# Reading a minibinder interface on 4a-hydroxytetrahydrobiopterin dehydratase, one variant at a time

The target is 4a-hydroxytetrahydrobiopterin dehydratase.

Target sequence: MEKILQKQWEERDKKLYKAVIFKDFQEAFTFMIRVAFLAEKHNHHPKWTNEWNKVEIWLSTHDAGNVVTEKDRNLAKEIDKLLEPSA

Starting minibinder, the first baseline: SLEERRRRLIERAERLIERIEGLPPEEVPPAIFDVVGIMADVADTFNIPFEALYRELFRNLPRYSFDASDPESFRRRLIALARALISFLRRVQ

In silico complex, binder last:
């Protein structure tokens, strides 16, 4: 069981923001692959950074004037599901 | 036919590797979406759950120490993943 550190999504500068810290780079990269799959399914892609075991994610909707919409909130919910213990 | 789809998927992955090799550093991180797009199509074509596919690919990836001082580590990881996908495509039934 990997240990991760995360905070809830927060609104920053008209974007939803989250940072997740994983055990190592392998876990961070695996998470990014899974998020990329969700982004393809939703046809809605985050801006993100990766620094070793840390992944930062920003969500906003460009077509709506770079603000938070339901597309962002829905993707955020799906990303949170990836971080839950398996059911 | 399945064999024609396999061949086209391999060609897509090969072209993507060439493109990733030539990307400026700032364009490399978004290429993960293109790699995952091909993986999703492979999973669909061969009726494999996506989670099973990526676990199989990761099993065959070399384990690398990530070097945060090396700006090319992410590029190399993406290329390695795409190459693992090609290898998988050549052996999957």
């Amino acid at each position: 069981m990997e240990k991760i550190l995360q905070k809830q999504w927060e609104e920053r500068d008209k974007k939803l923001y989250k940072a997740v810290i994983f055990k190592d780079f392998q876990e961070a990269f695996t998470f990014m692959i899974r998020v990329a799959f969700l982004a393809e399914k939703h046809n809605h892609h985050p801006k993100w950074t990766n620094e070793w075991n840390k992944v930062e994610i920003w969500l906003s909707t460009h077509d709506a004037g770079n603000v938070v919409t339901e597309k962002d909130r829905n993707l955020a919910k799906e990303i949170d599901k990836l971080l839950e213990p398996s059911a | 036919s399945l064999e024609e789809r396999r061949r086209r998927l391999i060609e897509r992955a090969e072209r993507l590797i060439e493109r990733i090799e030539g990307l400026p550093p700032e364009e490399v991180p978004p290429a993960i979406f293109d790699v995952v797009g091909i993986m999703a199509d492979v999973a669909d074509t061969f009726n494999i759950p996506f989670e099973a596919l990526y676990r199989e690919l990761f099993r065959n990836l070399p384990r690398y120490s990530f070097d945060a001082s090396d700006p090319e580590s992410f590029r190399r990881r993406l290329i390695a993943l795409a190459r693992a996908l090609i290898s998988f495509l050549r052996r999957v039934q």

Everything below is computed rather than measured: the structures are models, and each effect comes from comparing how a structure prediction model rates the interface before and after a replacement.

## 1. A40I

This variant makes one replacement, A40I, in the binder's helix 2. It is predicted to be affinity-enhancing, by a plain margin, and I40 is carried forward. A40 rests against the target's F37; I40 keeps that contact and adds one with the target's E40. Elsewhere, the binder's Y54 gains a hydrogen bond to T30, while its F58 loses F29. The likely reason is size: isoleucine offers F37 more nonpolar surface than alanine does.

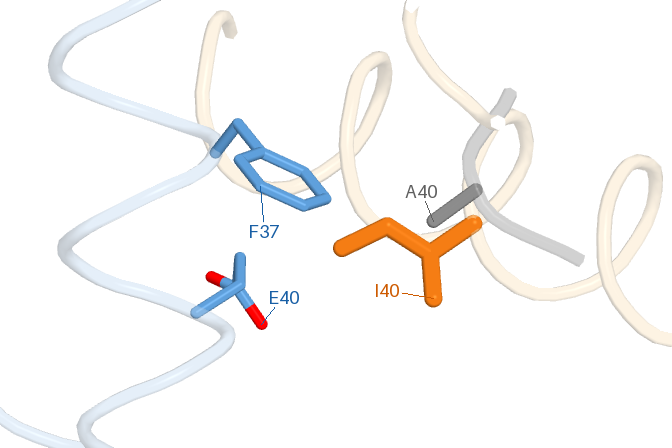
Close-up of A40I, with the old side chain in gray, the new one in orange and the target's F37 and E40 in blue. Only one of the repeated predictions is pictured each time, with dashes for its possible hydrogen bonds; the text goes by what most predictions agree on, which may be fewer bonds.

## 2. V36I, L81M

The replacements are V36I in helix 2 and L81M in helix 4. With both in place, the complex is expected to be far less stable, so the baseline stays as it was. V36 sits against the target's I33, A36 and F37, and L81 against I33. The model can't place either new side chain reliably, so the contacts don't explain the drop, and nothing here divides the blame between the two.

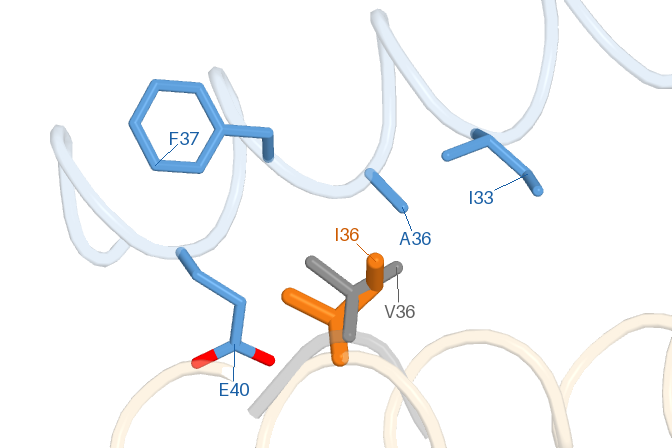
Close-up of V36I, with the target's I33, A36, F37 and E40.

## 3. F58V, R77Y, R91N

This variant combines F58V in helix 3 with R77Y and R91N in helix 4. The prediction is a plain affinity gain, and all three replacements join the baseline. F58 touches the target's Q26, a contact V58 mostly gives up. R77 lies along F25 and F29; Y77 stays there and adds a hydrogen bond to Q26. Position 91 has no lasting target contact before or after. The binder's A68 also picks up W52. One plausible factor is that an uncharged side chain suits the two phenylalanines better than arginine, but the gain belongs to the set.

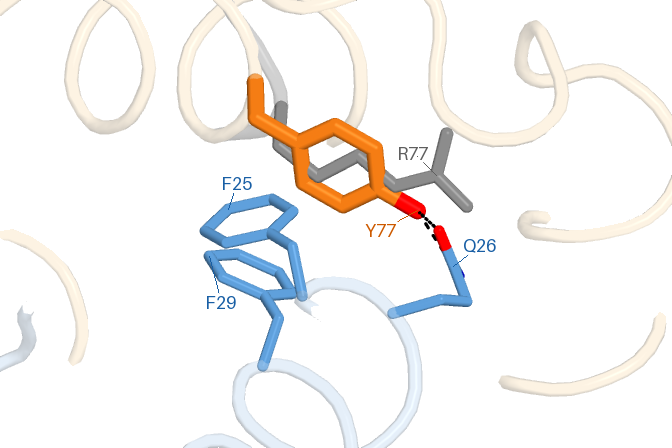
Close-up of R77Y, with the target's F25, Q26 and F29.

## 4. I40Q, F50G, Y54Q

Here I40Q in helix 2 is combined with F50G and Y54Q in helix 3. The variant is classed as strongly affinity-reducing by prediction, and the baseline is unchanged. I40 loses E40 and most of F37 on becoming glutamine. F50 covers the target's I33 and F37; G50 has only a faint contact with F37. Y54 gives up its hydrogen bond to T30, though Q54 still meets I33 and R34. The binder's E51 also loses its salt bridge with R34, and V36 loses I33; a new contact between L61 and F29 doesn't make up for this. Lost nonpolar cover is the likely theme, with no way to rank the three.

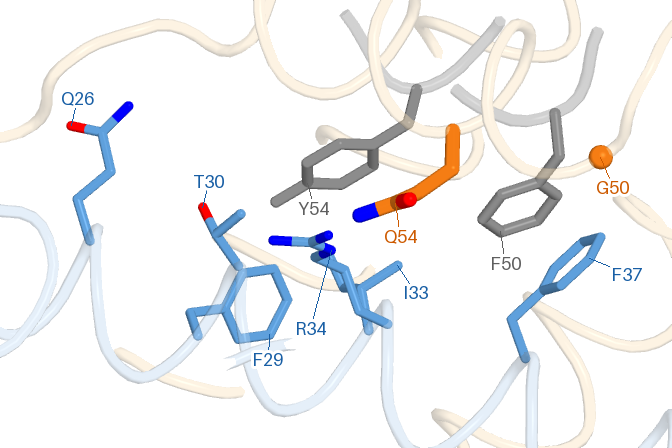
Close-up of Y54Q and F50G, with the target's Q26, F29, T30, I33, R34 and F37.

## 5. E51D

E51D is the only replacement, in helix 3. The modelled complex comes out less stable, and E51 stays in the baseline. E51 forms a salt bridge with the target's R34, whereas D51 hardly reaches it. The charge is the same and the side chain is shorter, so reach is the probable problem.

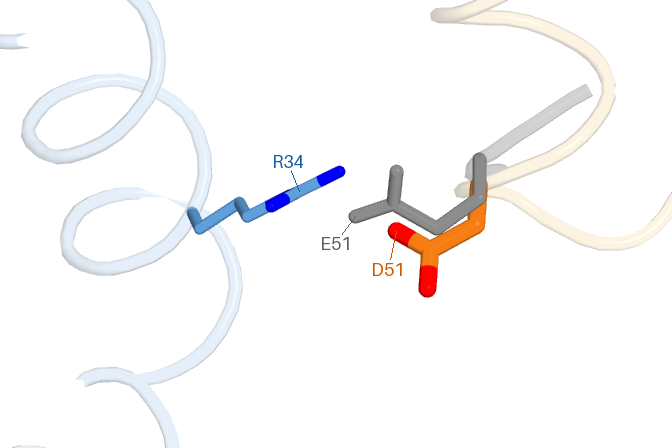
Close-up of E51D, with the target's R34.

## 6. L78F

This variant carries L78F in helix 4. A large loss of affinity is predicted, and L78 remains. The leucine sits against the target's F29. The phenylalanine has no dependable position in the model, so its contacts can't account for the result. Its greater bulk may simply not fit, but that is a guess.

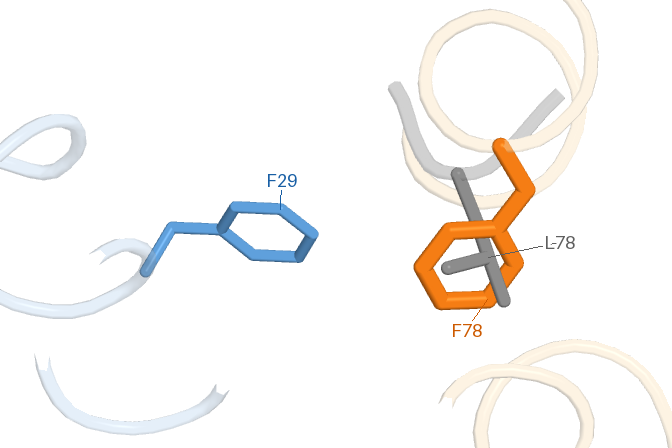
Close-up of L78F, with the target's F29.

## 7. V36A, E51D

V36A in helix 2 is paired with E51D in helix 3. The pair is predicted to be affinity-reducing, and neither replacement is kept. V36 touches the target's I33, A36 and F37; A36 of the binder keeps only A36 of the target. This time D51 does hold the salt bridge with R34. Around them, the binder's M39 gains I33 and F50 loses it. Alanine probably leaves too little nonpolar surface, but E51D alone was already predicted to be harmful, so V36A's share is unknown.

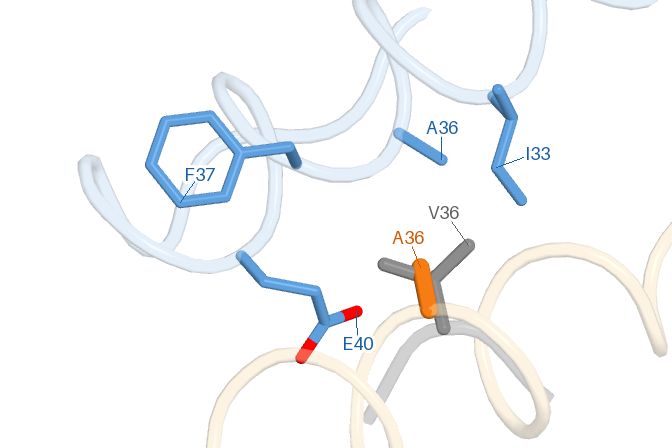
Close-up of V36A, with the target's I33, A36, F37 and E40.

## 8. V36F

Now V36F stands alone in helix 2. With it, the complex is expected to be much less stable, and V36 stays. The model gives no trustworthy placement for F36, so there are no new contacts to compare with the old ones to I33, A36 and F37. Size is a reasonable suspicion: valine fills this spot, and a large aromatic ring may have no room there.

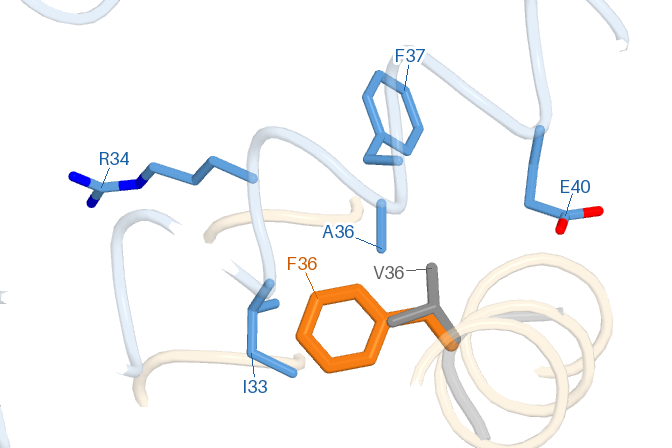
Close-up of V36F, with the variant laid onto the earlier design's pose and the target's I33, R34, A36, F37 and E40 drawn.

## 9. F33A

The single replacement is F33A in helix 2. The predicted outcome is a large affinity loss, and F33 is retained. F33 touches the target's A36, A39, H45, P46 and W48. A33 keeps no lasting contact with any of them, and the neighboring I32 of the binder also loses W48. The inference is direct: alanine is too small to replace a broad aromatic side chain here.

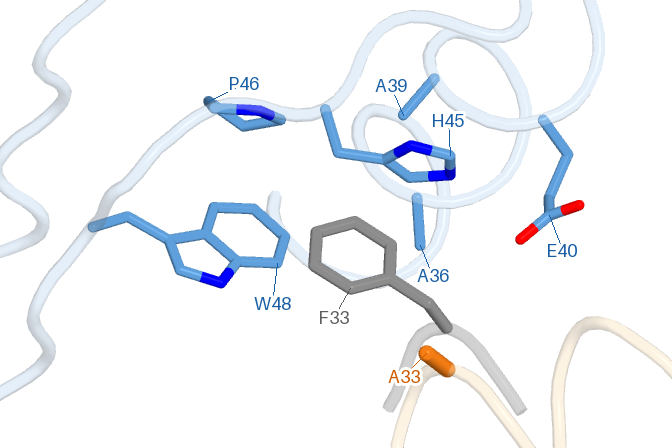
Close-up of F33A, with the target's A36, A39, E40, H45, P46 and W48.

## 10. Y54L, Y77M

Y54L in helix 3 comes together with Y77M in helix 4. The classification is affinity-enhancing, again a prediction and a plain one, and both replacements enter the baseline. Y54 gives up its hydrogen bond to the target's T30, and L54 sits against I33 and R34. Y77 gives up its hydrogen bond to Q26, and M77 stays against F25 and F29. The binder's M39 gains I33, while its R55 ends up near R34, a like charge that shouldn't help. Nonpolar contact seems to outweigh the two lost hydrogen bonds, though the replacements can't be credited separately.

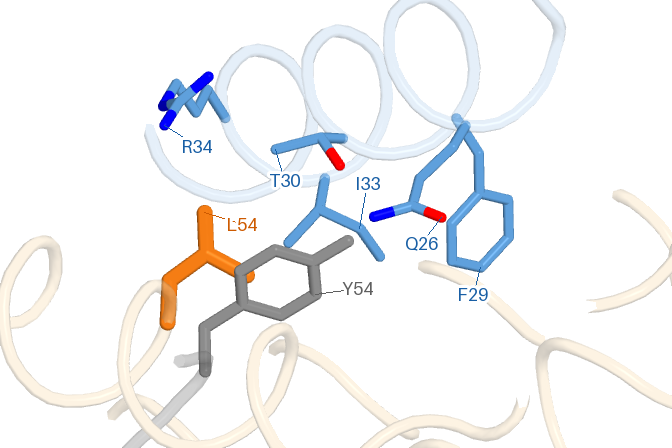
Close-up of Y54L, with the target's Q26, F29, T30, I33 and R34.

## 11. F50V, L54I

Both replacements, F50V and L54I, are in helix 3. The complex is predicted to be less stable with them, so F50 and L54 stay. V50 keeps the target's F37 but loses I33. I54 keeps I33 and exchanges R34 for F37. M39 gains F37 and L61 gains F29, without rescuing the variant. Valine's smaller surface at position 50 may be part of the cause, but the pair isn't separated.

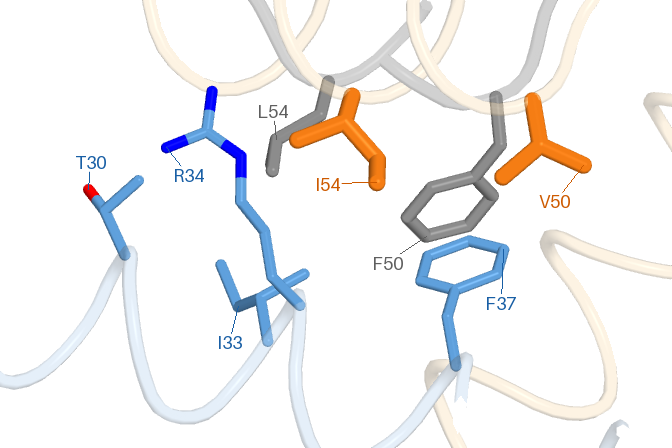
Close-up of L54I and F50V, with the target's T30, I33, R34 and F37.

## 12. F33N, I40V, F50I

F33N and I40V in helix 2 are joined by F50I in helix 3. The model predicts a large affinity loss, and the baseline holds. None of the three new side chains is placed with any certainty, so the contacts don't explain the result. A polar asparagine is a doubtful stand-in for F33, which lies against the target's A36, H45, P46 and W48, but the shares remain unknown.

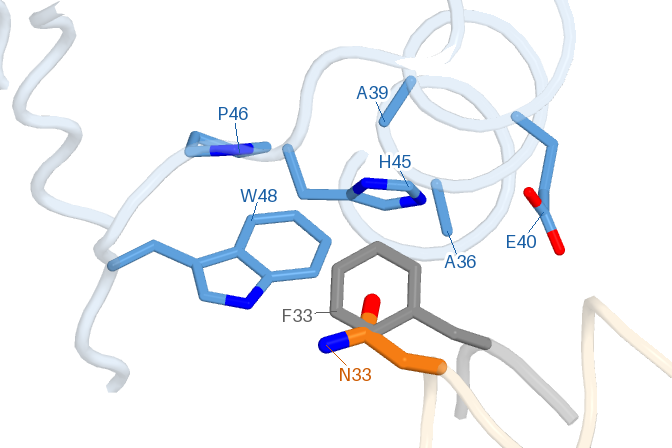
Close-up of F33N, with the target's A36, A39, E40, H45, P46 and W48.

## 13. F50E

F50E is a lone replacement in helix 3. It is predicted to be affinity-reducing, and F50 stays. E50 keeps the target's F37 and gains a salt bridge with K41, but loses I33. Nearby, V36 loses I33, M39 exchanges I33 for F37, I32 gains A36 and L54 gains F37. A charged side chain is probably a poor match for I33 and F37, and the new salt bridge doesn't cover the cost.

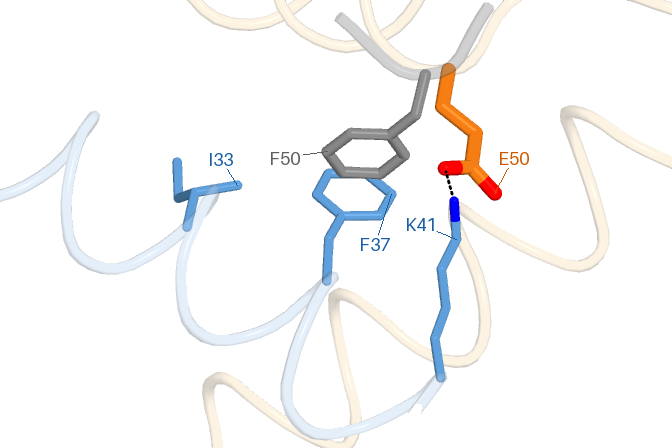
Close-up of F50E, with the target's I33, F37 and K41.

## 14. I32V, I40A, E56R

I32V and I40A in helix 2 appear with E56R in helix 3. The complex is expected to be far less stable, and nothing is carried over. V32 keeps the target's I33 and W48 but loses M32. A40 keeps F37 and loses E40. Position 56 has no lasting target contact either way. Both helix 2 replacements trim nonpolar surface, which may explain the direction, if not the size, of the effect.

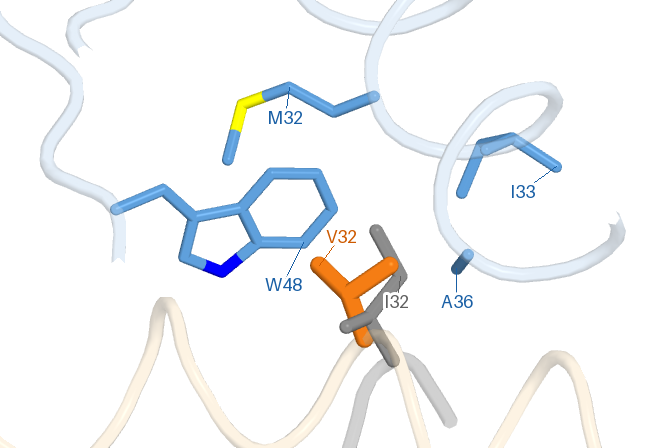
Close-up of I32V, with the target's M32, I33, A36 and W48.

## 15. L54G

This variant has only L54G, in helix 3. A large affinity loss is predicted, and L54 stays. L54 touches the target's I33 and R34; G54 touches nothing steadily, and M39 loses I33 as well. R55 is no longer close to R34, but easing that like-charge pair doesn't offset the rest. Glycine has no side chain to fill the space, which is the likely cause.

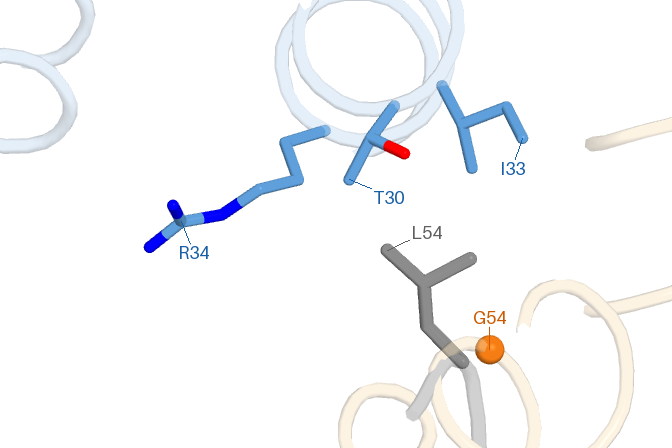
Close-up of L54G, with the target's T30, I33 and R34.

## 16. P29L

P29L is the sole replacement, in helix 2. It is predicted to be affinity-enhancing, by a plain margin, and L29 joins the baseline. P29 has no lasting target contact, while L29 rests against the target's W48. The binder's I32 also gains A36. A nonpolar side chain beside the tryptophan is the probable benefit.

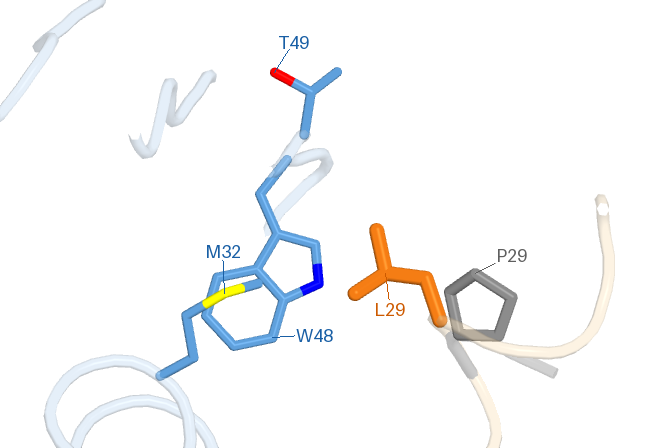
Close-up of P29L, with the target's M32, W48 and T49.

## The final design

The last variant is the best overall. It combines P29L, A40I, Y54L, F58V, R77M and R91N, and its predicted improvement over the starting design is large.

Final sequence: SLEERRRRLIERAERLIERIEGLPPEEVLPAIFDVVGIMIDVADTFNIPFEALLRELVRNLPRYSFDASDPESFRRMLIALARALISFLRNVQ

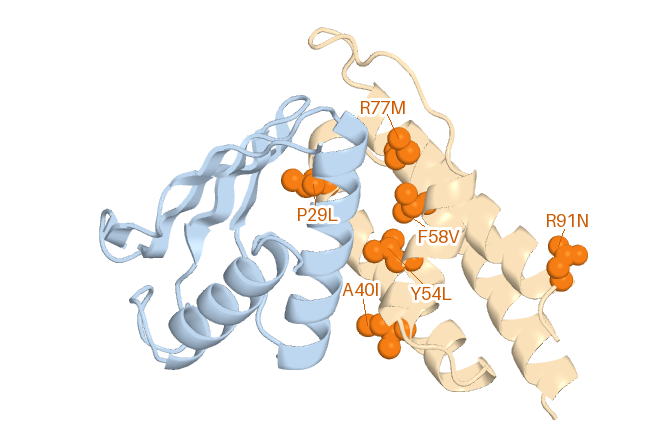
The whole final complex, with the target in pale blue, the binder in pale orange and the side chains that differ from the start as orange spheres.

## What this target wants from a binder

The predictions favor a mostly nonpolar surface on binder helices 2, 3 and 4, set against the target's F25, F29, I33, F37 and W48.

In helix 2, keep F33 large and aromatic: alanine alone costs a lot. Position 36 favors valine; phenylalanine alone is far worse, and alanine and isoleucine only appear in losing pairs. Isoleucine at 40 and leucine at 29 each help on their own. I32 looks worth keeping, though its valine variant was never isolated.

In helix 3, F50 should stay aromatic, since glutamate alone is harmful and smaller side chains appear only in losing combinations. Leucine suits 54; glycine there is very costly. E51 pairs with the target's R34, and the shorter aspartate is worse even by itself.

In helix 4, keep L78 rather than phenylalanine. Position 77 accepts methionine against F25 and F29, although its benefit is only seen alongside other replacements.

Avoid stripping side chains from this surface, forcing bulk in at 36 or 78, or giving up nonpolar cover at 50 for a new salt bridge.